# Substitutions at a nanobody interface with 2-amino-3-ketobutyrate coenzyme A ligase

The starting design was a 124-residue nanobody, modelled against the helical surface of a sequence from bacterial 2-amino-3-ketobutyrate coenzyme A ligase, possibly a single domain of the enzyme. All structures and binding effects described here were predicted by computation, and none was measured.

Target: MRQRSRPYLFSNTLAPAVAAGSIKAIELIENDTFLRDKLFENTKLFASLISDIGLEAEFKGSPIIPIMLYDEHKAVKMARLMYESGVYVVAFSYPVVPKGKARIRTQMSAALSTDDIRFVVEKFKEAKAKM

Starting design: QVQLQESGGGLVQAGGSLKLSCTASGLTSGRPAMGWFRQIARKKREFVASISDSGSIINYLDSVKGRFIISRDDAKNTLYLQMNSLKPEDTAVYYCAALVSLRSASGPYNQLYWGQGTQVTVSS

Modelled complex:
């Protein structure tokens, strides 16, 4: 059976090489507090900024932030607009999520700077205006 | 090139105080998360304190909590460690660390940078 290849859906920044992961893993053991705190603060900031532009998102302690659009066609259109603006996001719809519960599922990373987060939110704002 | 330089170490009697400084240069993006680690002779490096990039999350090693205070001055790109009520077991080389967000062709990643260390010796 051929497996569908979507590395961007499940890839975080640790995927490229085991050797690089081993060096980074040693540094992560020594700095796990830094990464945990950075991930938490990034996720909280992102959810707050998304809500400020009028999109439905809520921080519930997880780095996965769904942006609820409900309608599948709206979710697909927003994901396309985001891609065209340089930000890869994926729309989730039936059967992966219940019918009428379509969303863009984002996943935060400790590697993102505050400027990166603000850039992404600005692109969501622009995409919303084109909906 | 990100570089970290510690200062303020020295010899102090038990019960005394020292203030360590760490100045960062070569920062190309936003504010890094920063922290202090120490190397006691013949032991592996251990965590002492950290402060998040926003300054809102602070952590301490249990044995220094209440005696050590981490802080930062972002205008000077400087991290501090105020060490009070020093004990002989605090004797170590103290290292500054910074977690910097960088970007490569493969996307964003974190890189941990270390200073050269400053010796703190607490005599009994």
């Amino acid at each position: 059976m051929r497996q569908r290849s979507r590395p961007y859906l499940f890839s975080n920044t640790l995927a490229p090489a085991v050797a690089a992961g081993s060096i980074k893993a040693i540094e992560l053991i020594e700095n796990d507090t830094f990464l945990r705190d950075k991930l938490f603060e990034n996720t909280k900031l992102f959810a707050s900024l998304i809500s400020d532009i009028g999109l439905e998102a809520e921080f519930k302690g997880s780095p996965i932030i769904p942006i609820m659009l409900y309608d599948e066609h709206k979710a697909v259109k927003m994901a396309r607009l985001m891609y065209e603006s340089g930000v890869y996001v994926v729309a989730f719809s039936y059967p992966v999520v219940p019918k009428g519960k379509a969303r863009i599922r984002t996943q935060m990373s400790a590697a993102l700077s505050t400027d990166d987060i603000r850039f992404v939110v600005e692109k969501f704002k622009e995409a919303k205006a084109k909906m | 090139q990100v570089q970290l330089q510690e200062s303020g170490g020295g010899l102090v009697q038990a019960g005394g105080s020292l203030k360590l400084s760490c100045t960062a240069s070569g920062l190309t993006s936003g504010r890094p998360a920063m922290g202090w680690f120490r190397q006691i002779a013949r032991k592996k490096r251990e965590f002492v304190a950290s402060i998040s990039d926003s300054g809102s999350i602070i952590n301490y090693l249990d044995s220094v909590k209440g005696r050590f205070i981490i802080s930062r001055d972002d205008a000077k790109n400087t991290l501090y460690l105020q060490m009070n009520s020093l004990k002989p077991e605090d004797t170590a080389v103290y290292y500054c660390a910074a977690l910097v967000s960088l970007r490569s062709a493969s996307g964003p990643y974190n890189q941990l940078y270390w200073g050269q260390g400053t010796q703190v010796t607490v005599s009994s």

Residues are numbered sequentially along each chain, without an antibody numbering scheme. The binder's Ala33, Phe37, Ser50, Ala97, Leu99 and Leu112 surrounded the target's Phe34. In CDR2, Ser52, Ser54 and Ser56 hydrogen-bonded to the target's Glu41, while Asp53 formed a salt bridge with its Lys38. CDR3 reached the target loop around Ala111, and its Arg103 paired with the target's Asp116. Each candidate was made from, and compared with, the best design so far, called the parent.

## 1. Leu99Gln/Tyr109Phe

The main point about Leu99Gln/Tyr109Phe was that it weakened the predicted interaction. In the parent's CDR3, Leu99 lay against the target's Phe34, whereas Tyr109 only grazed its Ala111. The candidate could not be placed reliably. A long polar side chain may have suited the aromatic ring poorly, although the loss of the tyrosine hydroxyl could also have mattered.

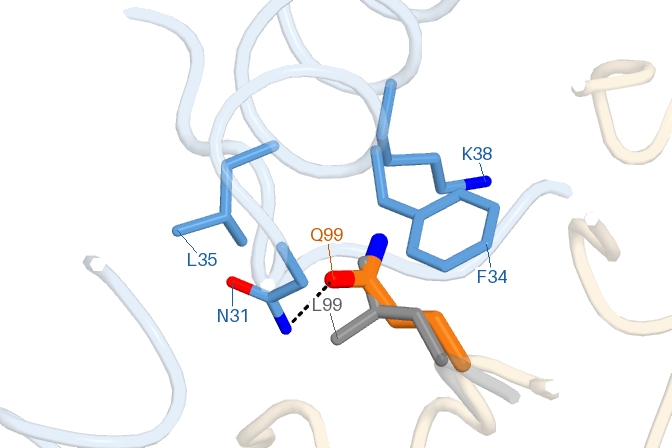
Leu99Gln is shown with the target's Asn31, Phe34, Leu35 and Lys38, with the old side chain in gray, the new one in orange and target residues in blue. These views use one predicted model apiece and draw its polar contacts as dashes; the description keeps to bonds found in a majority of the models.

## 2. Ser54Asn/Asn59Gly/Leu99Ala

With Ser54Asn/Asn59Gly/Leu99Ala, predicted association was strongly disfavored relative to the parent. The binder's Ser54 and Asn59 had hydrogen-bonded to the target's Glu41 and Asp37, respectively, and Leu99 had touched its Phe34. No dependable binding mode emerged. Glycine and alanine removed much of the side-chain material at these sites, a plausible cost that could not be separated from that of Asn54.

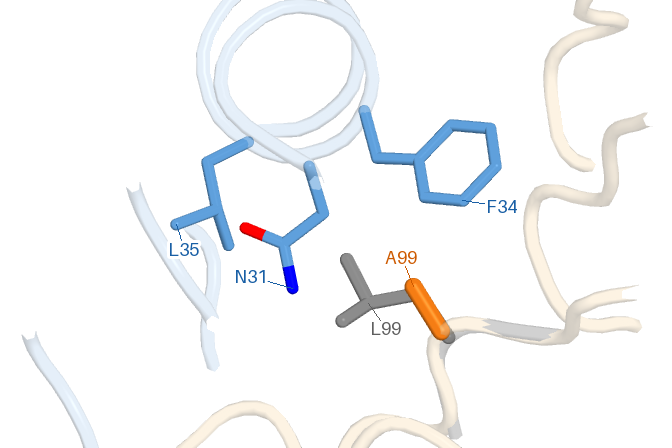
Leu99Ala is overlaid on the parent's pose beside the target's Asn31, Phe34 and Leu35.

## 3. Ser54Arg/Leu99Ser

Ser54Arg/Leu99Ser gave a gain in predicted affinity. Where the binder's Ser54 had offered a hydrogen bond to the target's Glu41, Arg54 lay along that glutamate, formed a salt bridge and a backbone hydrogen bond with it, and bonded to the target's Asn42 and Thr114. Ser99 kept contact with the target's Phe34 while adding a hydrogen bond to its Asn31 and a backbone hydrogen bond with its Lys38. The binder's Ser56 and Asn110 also gained bonds, to Glu41 and Lys38 respectively.

A long cation suited the acidic site, and a small hydroxyl suited the polar rim of the aromatic patch, but their contributions were not separated. This candidate became the parent.

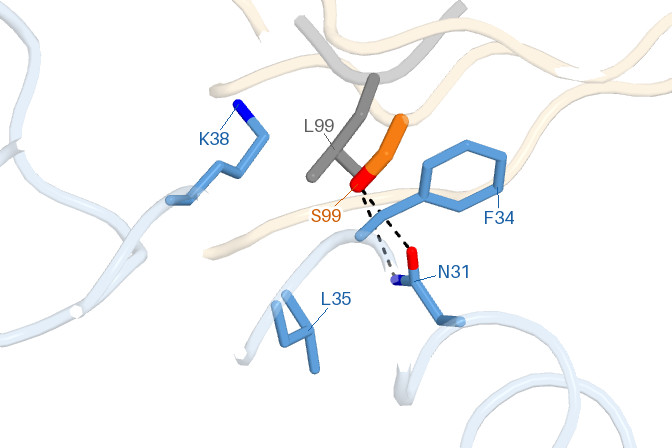
Leu99Ser is shown among the target's Asn31, Phe34, Leu35 and Lys38.

## 4. Gly55His/Ser101Glu/Asn110Gly

Gly55His/Ser101Glu/Asn110Gly was predicted to be strongly destabilizing for binding. The parent's Ser101 and Asn110 both hydrogen-bonded to the target's Lys38, and Asn110 also contacted its Leu35 and the backbone of its Ala110. Gly55 sat at the edge of the target's Glu41. The candidate's position was uncertain, but glycine could not have supplied the asparagine's side-chain contacts, and histidine may have strained the CDR2 turn.

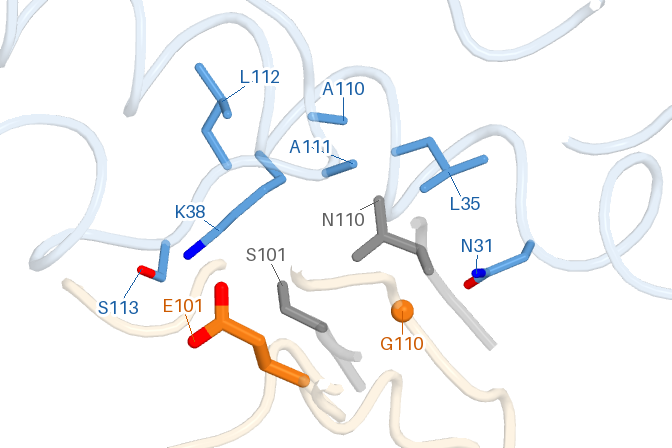
Ser101Glu and Asn110Gly are shown near the target's Leu35, Lys38, Ala110 and Ala111.

## 5. Ser52Arg

Introducing Ser52Arg was expected to compromise binding severely. The binder's Ser52 had sat against the target's Glu41 and hydrogen-bonded to it, and with arginine no credible pose was found. Although the charge was complementary, the site probably lacked room for so long a side chain.

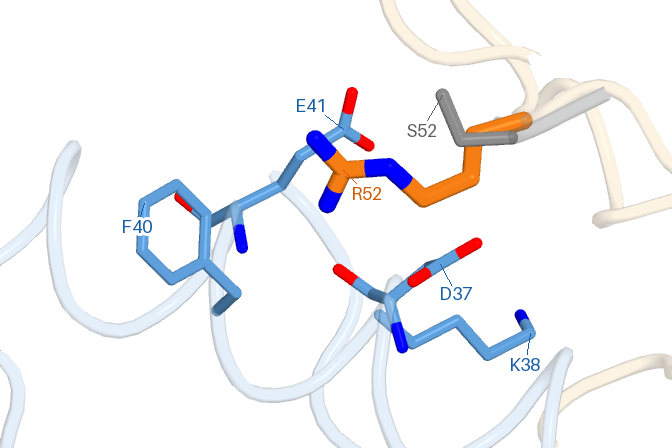
Ser52Arg is superposed on the parent's pose near the target's Asp37, Lys38, Phe40 and Glu41.

## 6. Arg54Ser/Ser99Thr

What stood out about Arg54Ser/Ser99Thr was a greatly weakened predicted interaction, with no reliable placement. Serine could not reproduce the salt bridge from the binder's Arg54 to the target's Glu41, and was unlikely to reach its Asn42 and Thr114. Threonine kept a hydroxyl at position 99 but added a methyl group near the target's Asn31 and Phe34. Either change may have contributed.

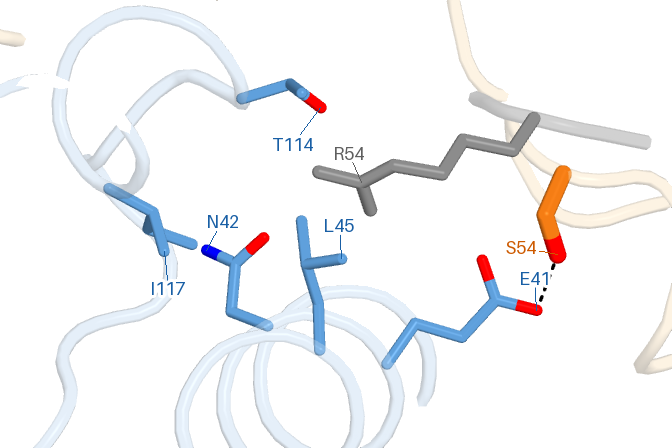
Arg54Ser is shown with the target's Glu41, Asn42, Leu45 and Thr114.

## 7. Ala33Pro/Asp53Glu/Ser106Ala

For the binder carrying Ala33Pro/Asp53Glu/Ser106Ala, modelled association was favored over that of the parent. Pro33 in CDR1 rested against the target's Phe34 and Lys38, as alanine had. Glu53 preserved the salt bridge to Lys38 and gained a backbone hydrogen bond with the target's Glu41, as did the binder's Gly55. Ser106 had only brushed the target's Arg6, and Ala106 made no persistent contact. Ser99 lost its backbone bond with Lys38.

The longer glutamate may have let CDR2 settle against the helix, and proline may have stiffened CDR1, though neither was tested alone. All three substitutions were carried forward.

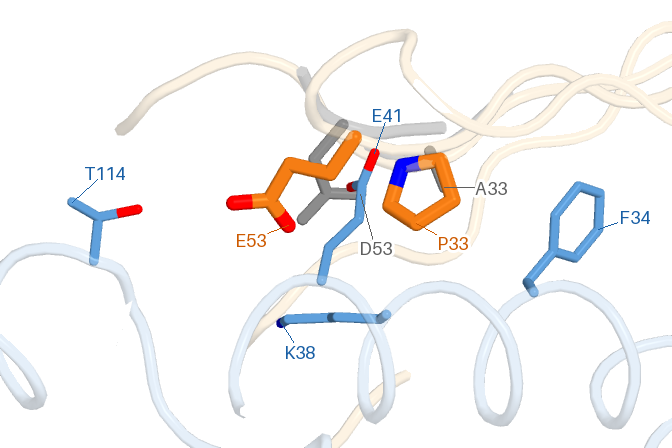
Asp53Glu and Ala33Pro are shown with the target's Phe34, Lys38, Glu41 and Thr114.

## 8. Ser52Thr/Asn59Tyr/Ser99Ile

Ser52Thr/Asn59Tyr/Ser99Ile showed a large loss in computed affinity and no trustworthy binding mode. The binder's Ser52, Asn59 and Ser99 had hydrogen-bonded to the target's Glu41, Asp37 and Asn31, respectively. Every replacement was bulkier, and isoleucine had no polar side-chain group, so crowding and lost hydrogen bonding were both possible causes.

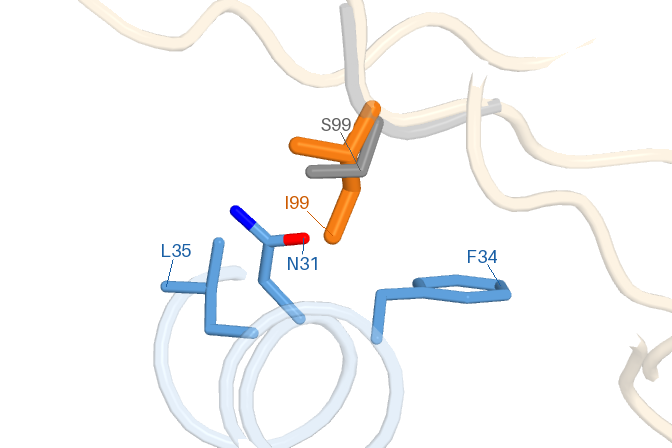
Ser99Ile is placed on the parent's pose beside the target's Asn31, Phe34 and Leu35.

## 9. Asn110Lys

The prediction for Asn110Lys was a marked destabilization of binding. Asn110 in CDR3 had lain against the target's Leu35 and hydrogen-bonded to its Lys38. The candidate could not be positioned with confidence. Lysine cannot accept a side-chain hydrogen bond and would have brought a positive charge close to Lys38, which probably accounted for the result.

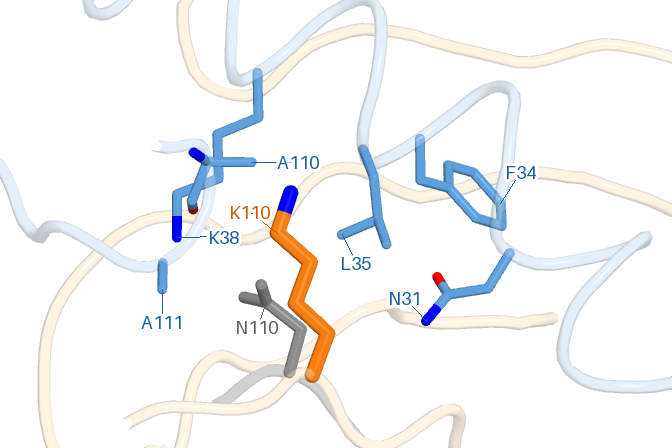
Asn110Lys is overlaid on the parent's pose near the target's Leu35, Lys38, Ala110 and Ala111.

## 10. Pro33Ala/Glu53Asp/Ser99Leu

Restoring three starting residues through Pro33Ala/Glu53Asp/Ser99Leu was predicted to impair binding greatly. Ala33 touched the target's Phe34 but no longer its Lys38. Asp53 lost the Lys38 salt bridge and the backbone bond with the target's Glu41, and lay close to that like charge. Leu99 contacted the target's Phe34 and Leu35 but gave up the hydrogen bond to its Asn31.

The binder shifted, gaining contact with the target's Thr33 but losing the Gly55 backbone bond and the packing of its Leu112 and Trp114 against the target's Asn31 and Glu30. Arg54 was still present, so it was evidently insufficient to hold the parent's arrangement.

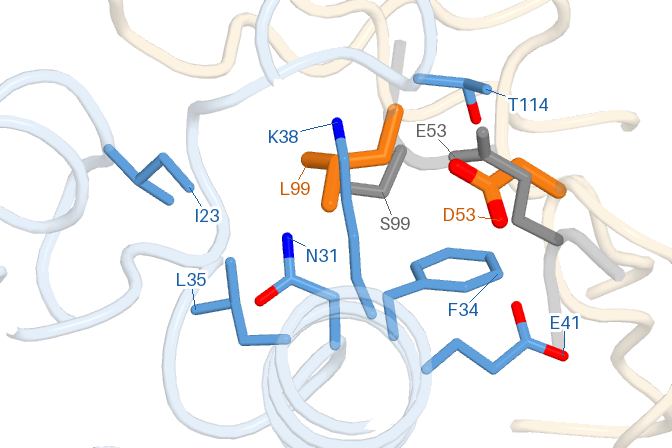
Ser99Leu and Glu53Asp are shown with the target's Asn31, Phe34, Leu35, Lys38 and Glu41.

## 11. Ser101Gln

The notable effect of Ser101Gln was a much weaker modelled interaction. In this parent, Ser101 made only marginal contact with the target's Lys38 and Ala111. Glutamine hydrogen-bonded to the Ala111 backbone, but the pose moved, and the binder's Arg103, Pro108 and Asn110 lost their respective interactions with the target's Asp116, Ala111 and Lys38. Accommodating the long side chain apparently cost CDR3 more than the new bond returned.

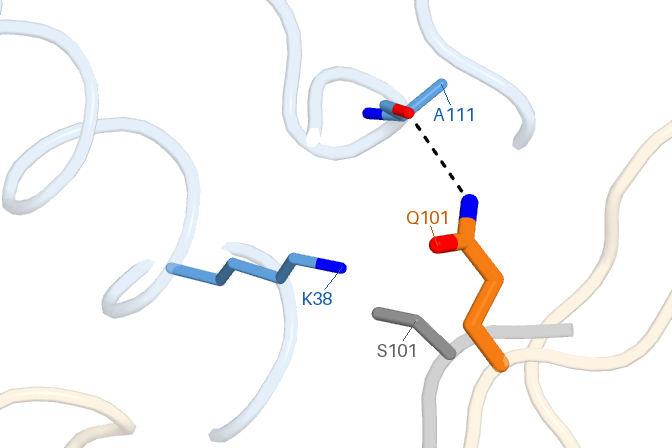
Ser101Gln is shown beside the target's Lys38 and Ala111.

## 12. Pro33Ala/Ser56Ile/Ala97Asp

Computed association of the Pro33Ala/Ser56Ile/Ala97Asp candidate was far less favorable than the parent's, and its placement was unresolved. The binder's Pro33 and Ala97 had bordered the target's Phe34, and Ser56 had bonded to its Glu41 through both side chain and backbone. Isoleucine removed that hydroxyl, while aspartate put a charge beside the aromatic ring. Both were plausible penalties, with the role of Ala33 unknown.

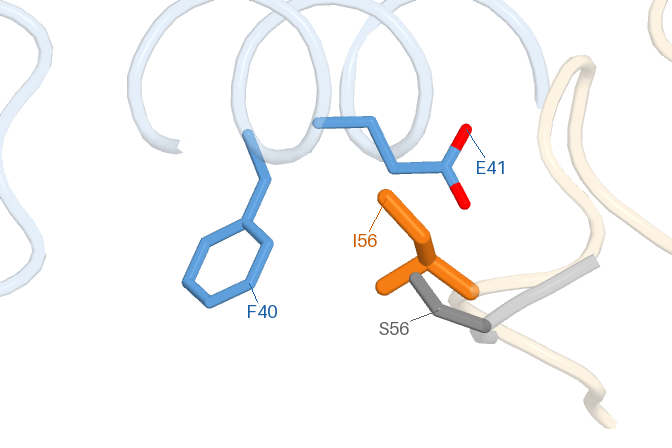
Ser56Ile is superposed on the parent's pose near the target's Phe40 and Glu41.

## 13. Ser52Asn/Ser99Thr/Leu112Met

Ser52Asn/Ser99Thr/Leu112Met brought a steep drop in predicted affinity. Thr99 retained serine's contacts with the target's Asn31 and Phe34, and Met112 retained leucine's with its Glu30, Asn31 and Phe34. Asn52, however, lost the hydrogen bond to the target's Glu41. The binder's Glu53 also lost its bonds with Lys38 and Glu41, and Pro33 its contact with Lys38, although Asn59 now touched the target's Thr33. These losses pointed toward a disturbance of CDR2 by Asn52, without isolating it.

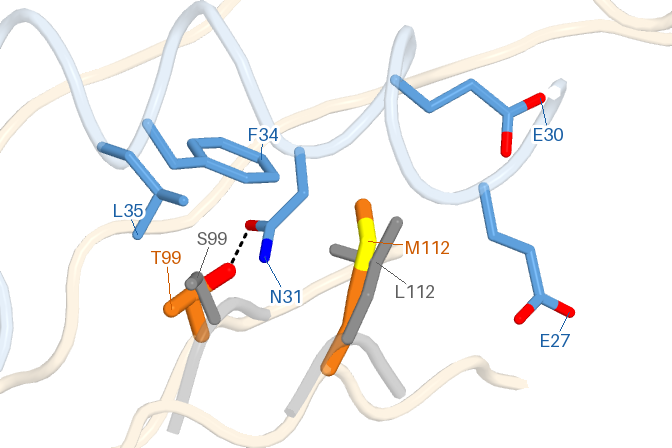
Leu112Met and Ser99Thr are shown with the target's Glu30, Asn31, Phe34 and Leu35.

## 14. Ile57His

Ile57His was computed to be highly destabilizing for the complex. Ile57 in CDR2 had rested against the target's Asp37 and Phe40, and the histidine candidate had no well-defined pose. A flat, polar ring was probably a poor substitute for the branched hydrocarbon at this patch.

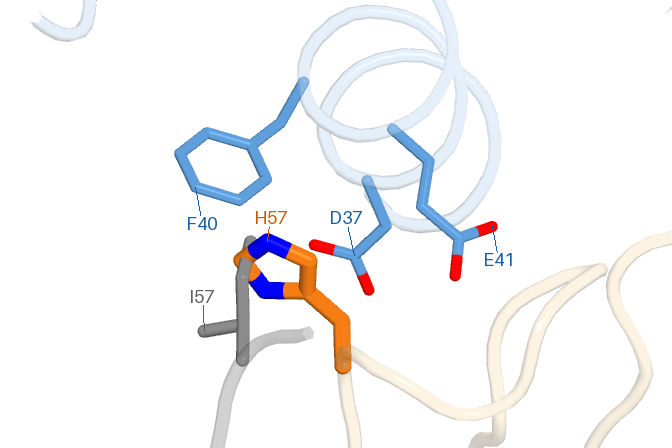
Ile57His is shown beside the target's Asp37, Phe40 and Glu41.

## 15. Met34Glu/Ser52Leu/Arg54Lys

With Met34Glu/Ser52Leu/Arg54Lys in place, binding was expected to suffer heavily, and no reliable pose was obtained. The binder's Met34 scarcely met the target's Phe34, but this position usually faces the nanobody core, where a charge is costly. Leu52 could not replace serine's hydrogen bond to the target's Glu41. Lys54 kept the positive charge but lacked the guanidinium group of the arginine that had linked the target's Glu41, Asn42 and Thr114. The individual effects remained unresolved.

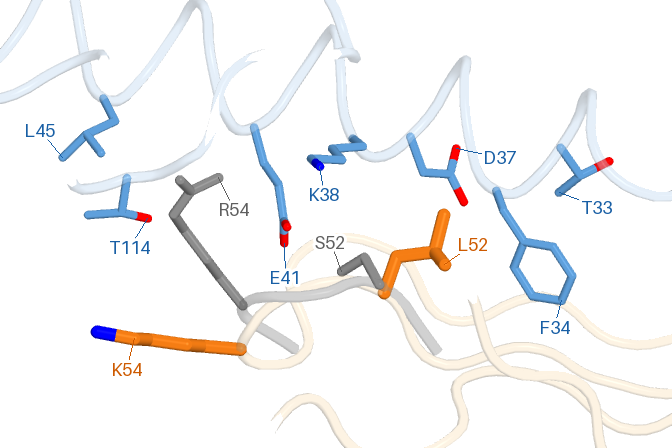
Arg54Lys and Ser52Leu are overlaid on the parent's pose near the target's Lys38, Glu41, Leu45 and Thr114.

## 16. Ser101Asn

The key finding for Ser101Asn was that it strengthened the predicted interaction. In place of serine's glancing contact with the target's Lys38 and Ala111, asparagine hydrogen-bonded to the Ala111 backbone. Glutamine had reached the same partner while displacing CDR3 contacts, whereas no such losses appeared here. Being one methylene shorter, asparagine probably fitted the existing gap. This candidate became the parent.

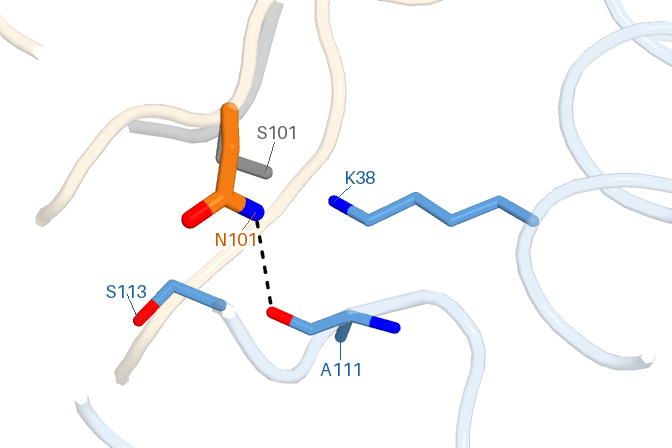
Ser101Asn is shown with the target's Lys38, Ala111 and Ser113.

## 17. Ser52Ile/Asn59Tyr/Asn110Ser

For Ser52Ile/Asn59Tyr/Asn110Ser, predicted association was heavily disfavored relative to the parent. The binder's Ser52 had hydrogen-bonded to the target's Glu41, Asn59 to its Asp37, and Asn110 to its Lys38 and the Ala110 backbone. No convincing placement was found. Isoleucine and tyrosine may have crowded the helix, while serine may have been too short to span the partners of Asn110.

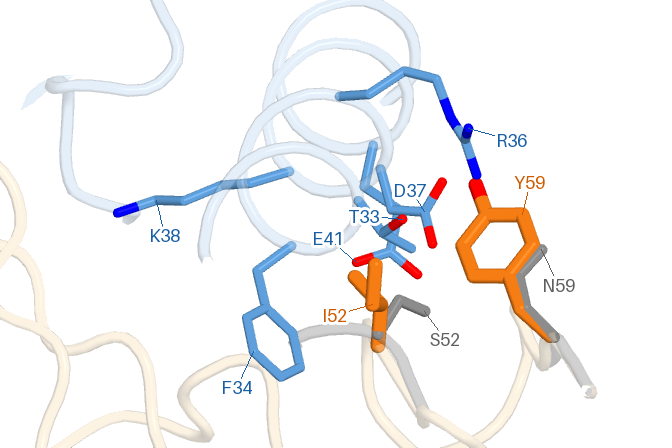
Asn59Tyr and Ser52Ile are placed on the parent's pose near the target's Thr33, Asp37, Lys38 and Glu41.

## The resulting design and the target's preferences

The best design was candidate 16, which differed from the start by Ala33Pro/Asp53Glu/Ser54Arg/Leu99Ser/Ser101Asn/Ser106Ala. Its predicted binding was far better than that of the starting design, although confidence in the modelled interface was only moderate.

Final design: QVQLQESGGGLVQAGGSLKLSCTASGLTSGRPPMGWFRQIARKKREFVASISERGSIINYLDSVKGRFIISRDDAKNTLYLQMNSLKPEDTAVYYCAASVNLRSAAGPYNQLYWGQGTQVTVSS

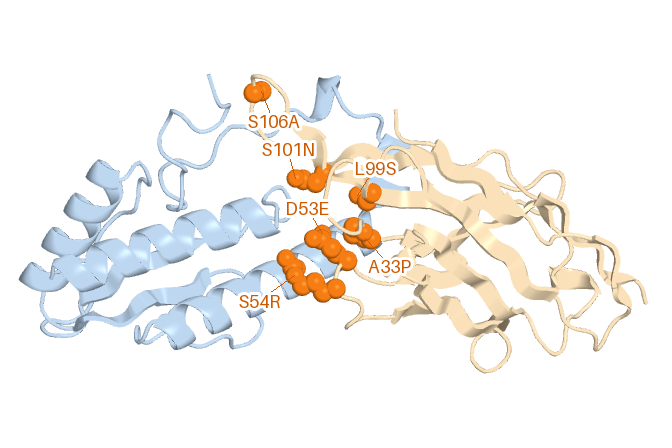
The whole final complex is shown with the target in pale blue, the binder in pale orange and the side chains that differ from the start as orange spheres.

The predictions favored a CDR2 that surrounded the target's Glu41 with hydrogen-bond donors: serines at binder positions 52 and 56, glycine at 55, and arginine at 54, which also reached the target's Asn42, Leu45 and Thr114. Glutamate at 53 paired with the target's Lys38, isoleucine at 57 covered its Phe40, and asparagine at 59 bonded to its Asp37.

Around the target's Phe34, the favored designs combined compact binder residues (Pro33, Ser50, Ala97 and Ser99) with hydrophobic Phe37 and Leu112, and Ser99 also engaged the target's Asn31. Asparagines at binder positions 101 and 110 suited the backbone of the target's Ala111 and Ala110, while Arg103 and framework Arg45 formed salt bridges with its Asp116 and Glu30.

Single substitutions gave the clearest guidance on what to avoid: arginine at binder position 52, histidine at 57, glutamine at 101 and lysine at 110. Every candidate that enlarged Ser52 was predicted to bind far worse, while the evidence at most other positions came from combined changes and was less certain. Overall, the predictions favored polar side chains of the appropriate length, which added bonds without displacing neighboring contacts.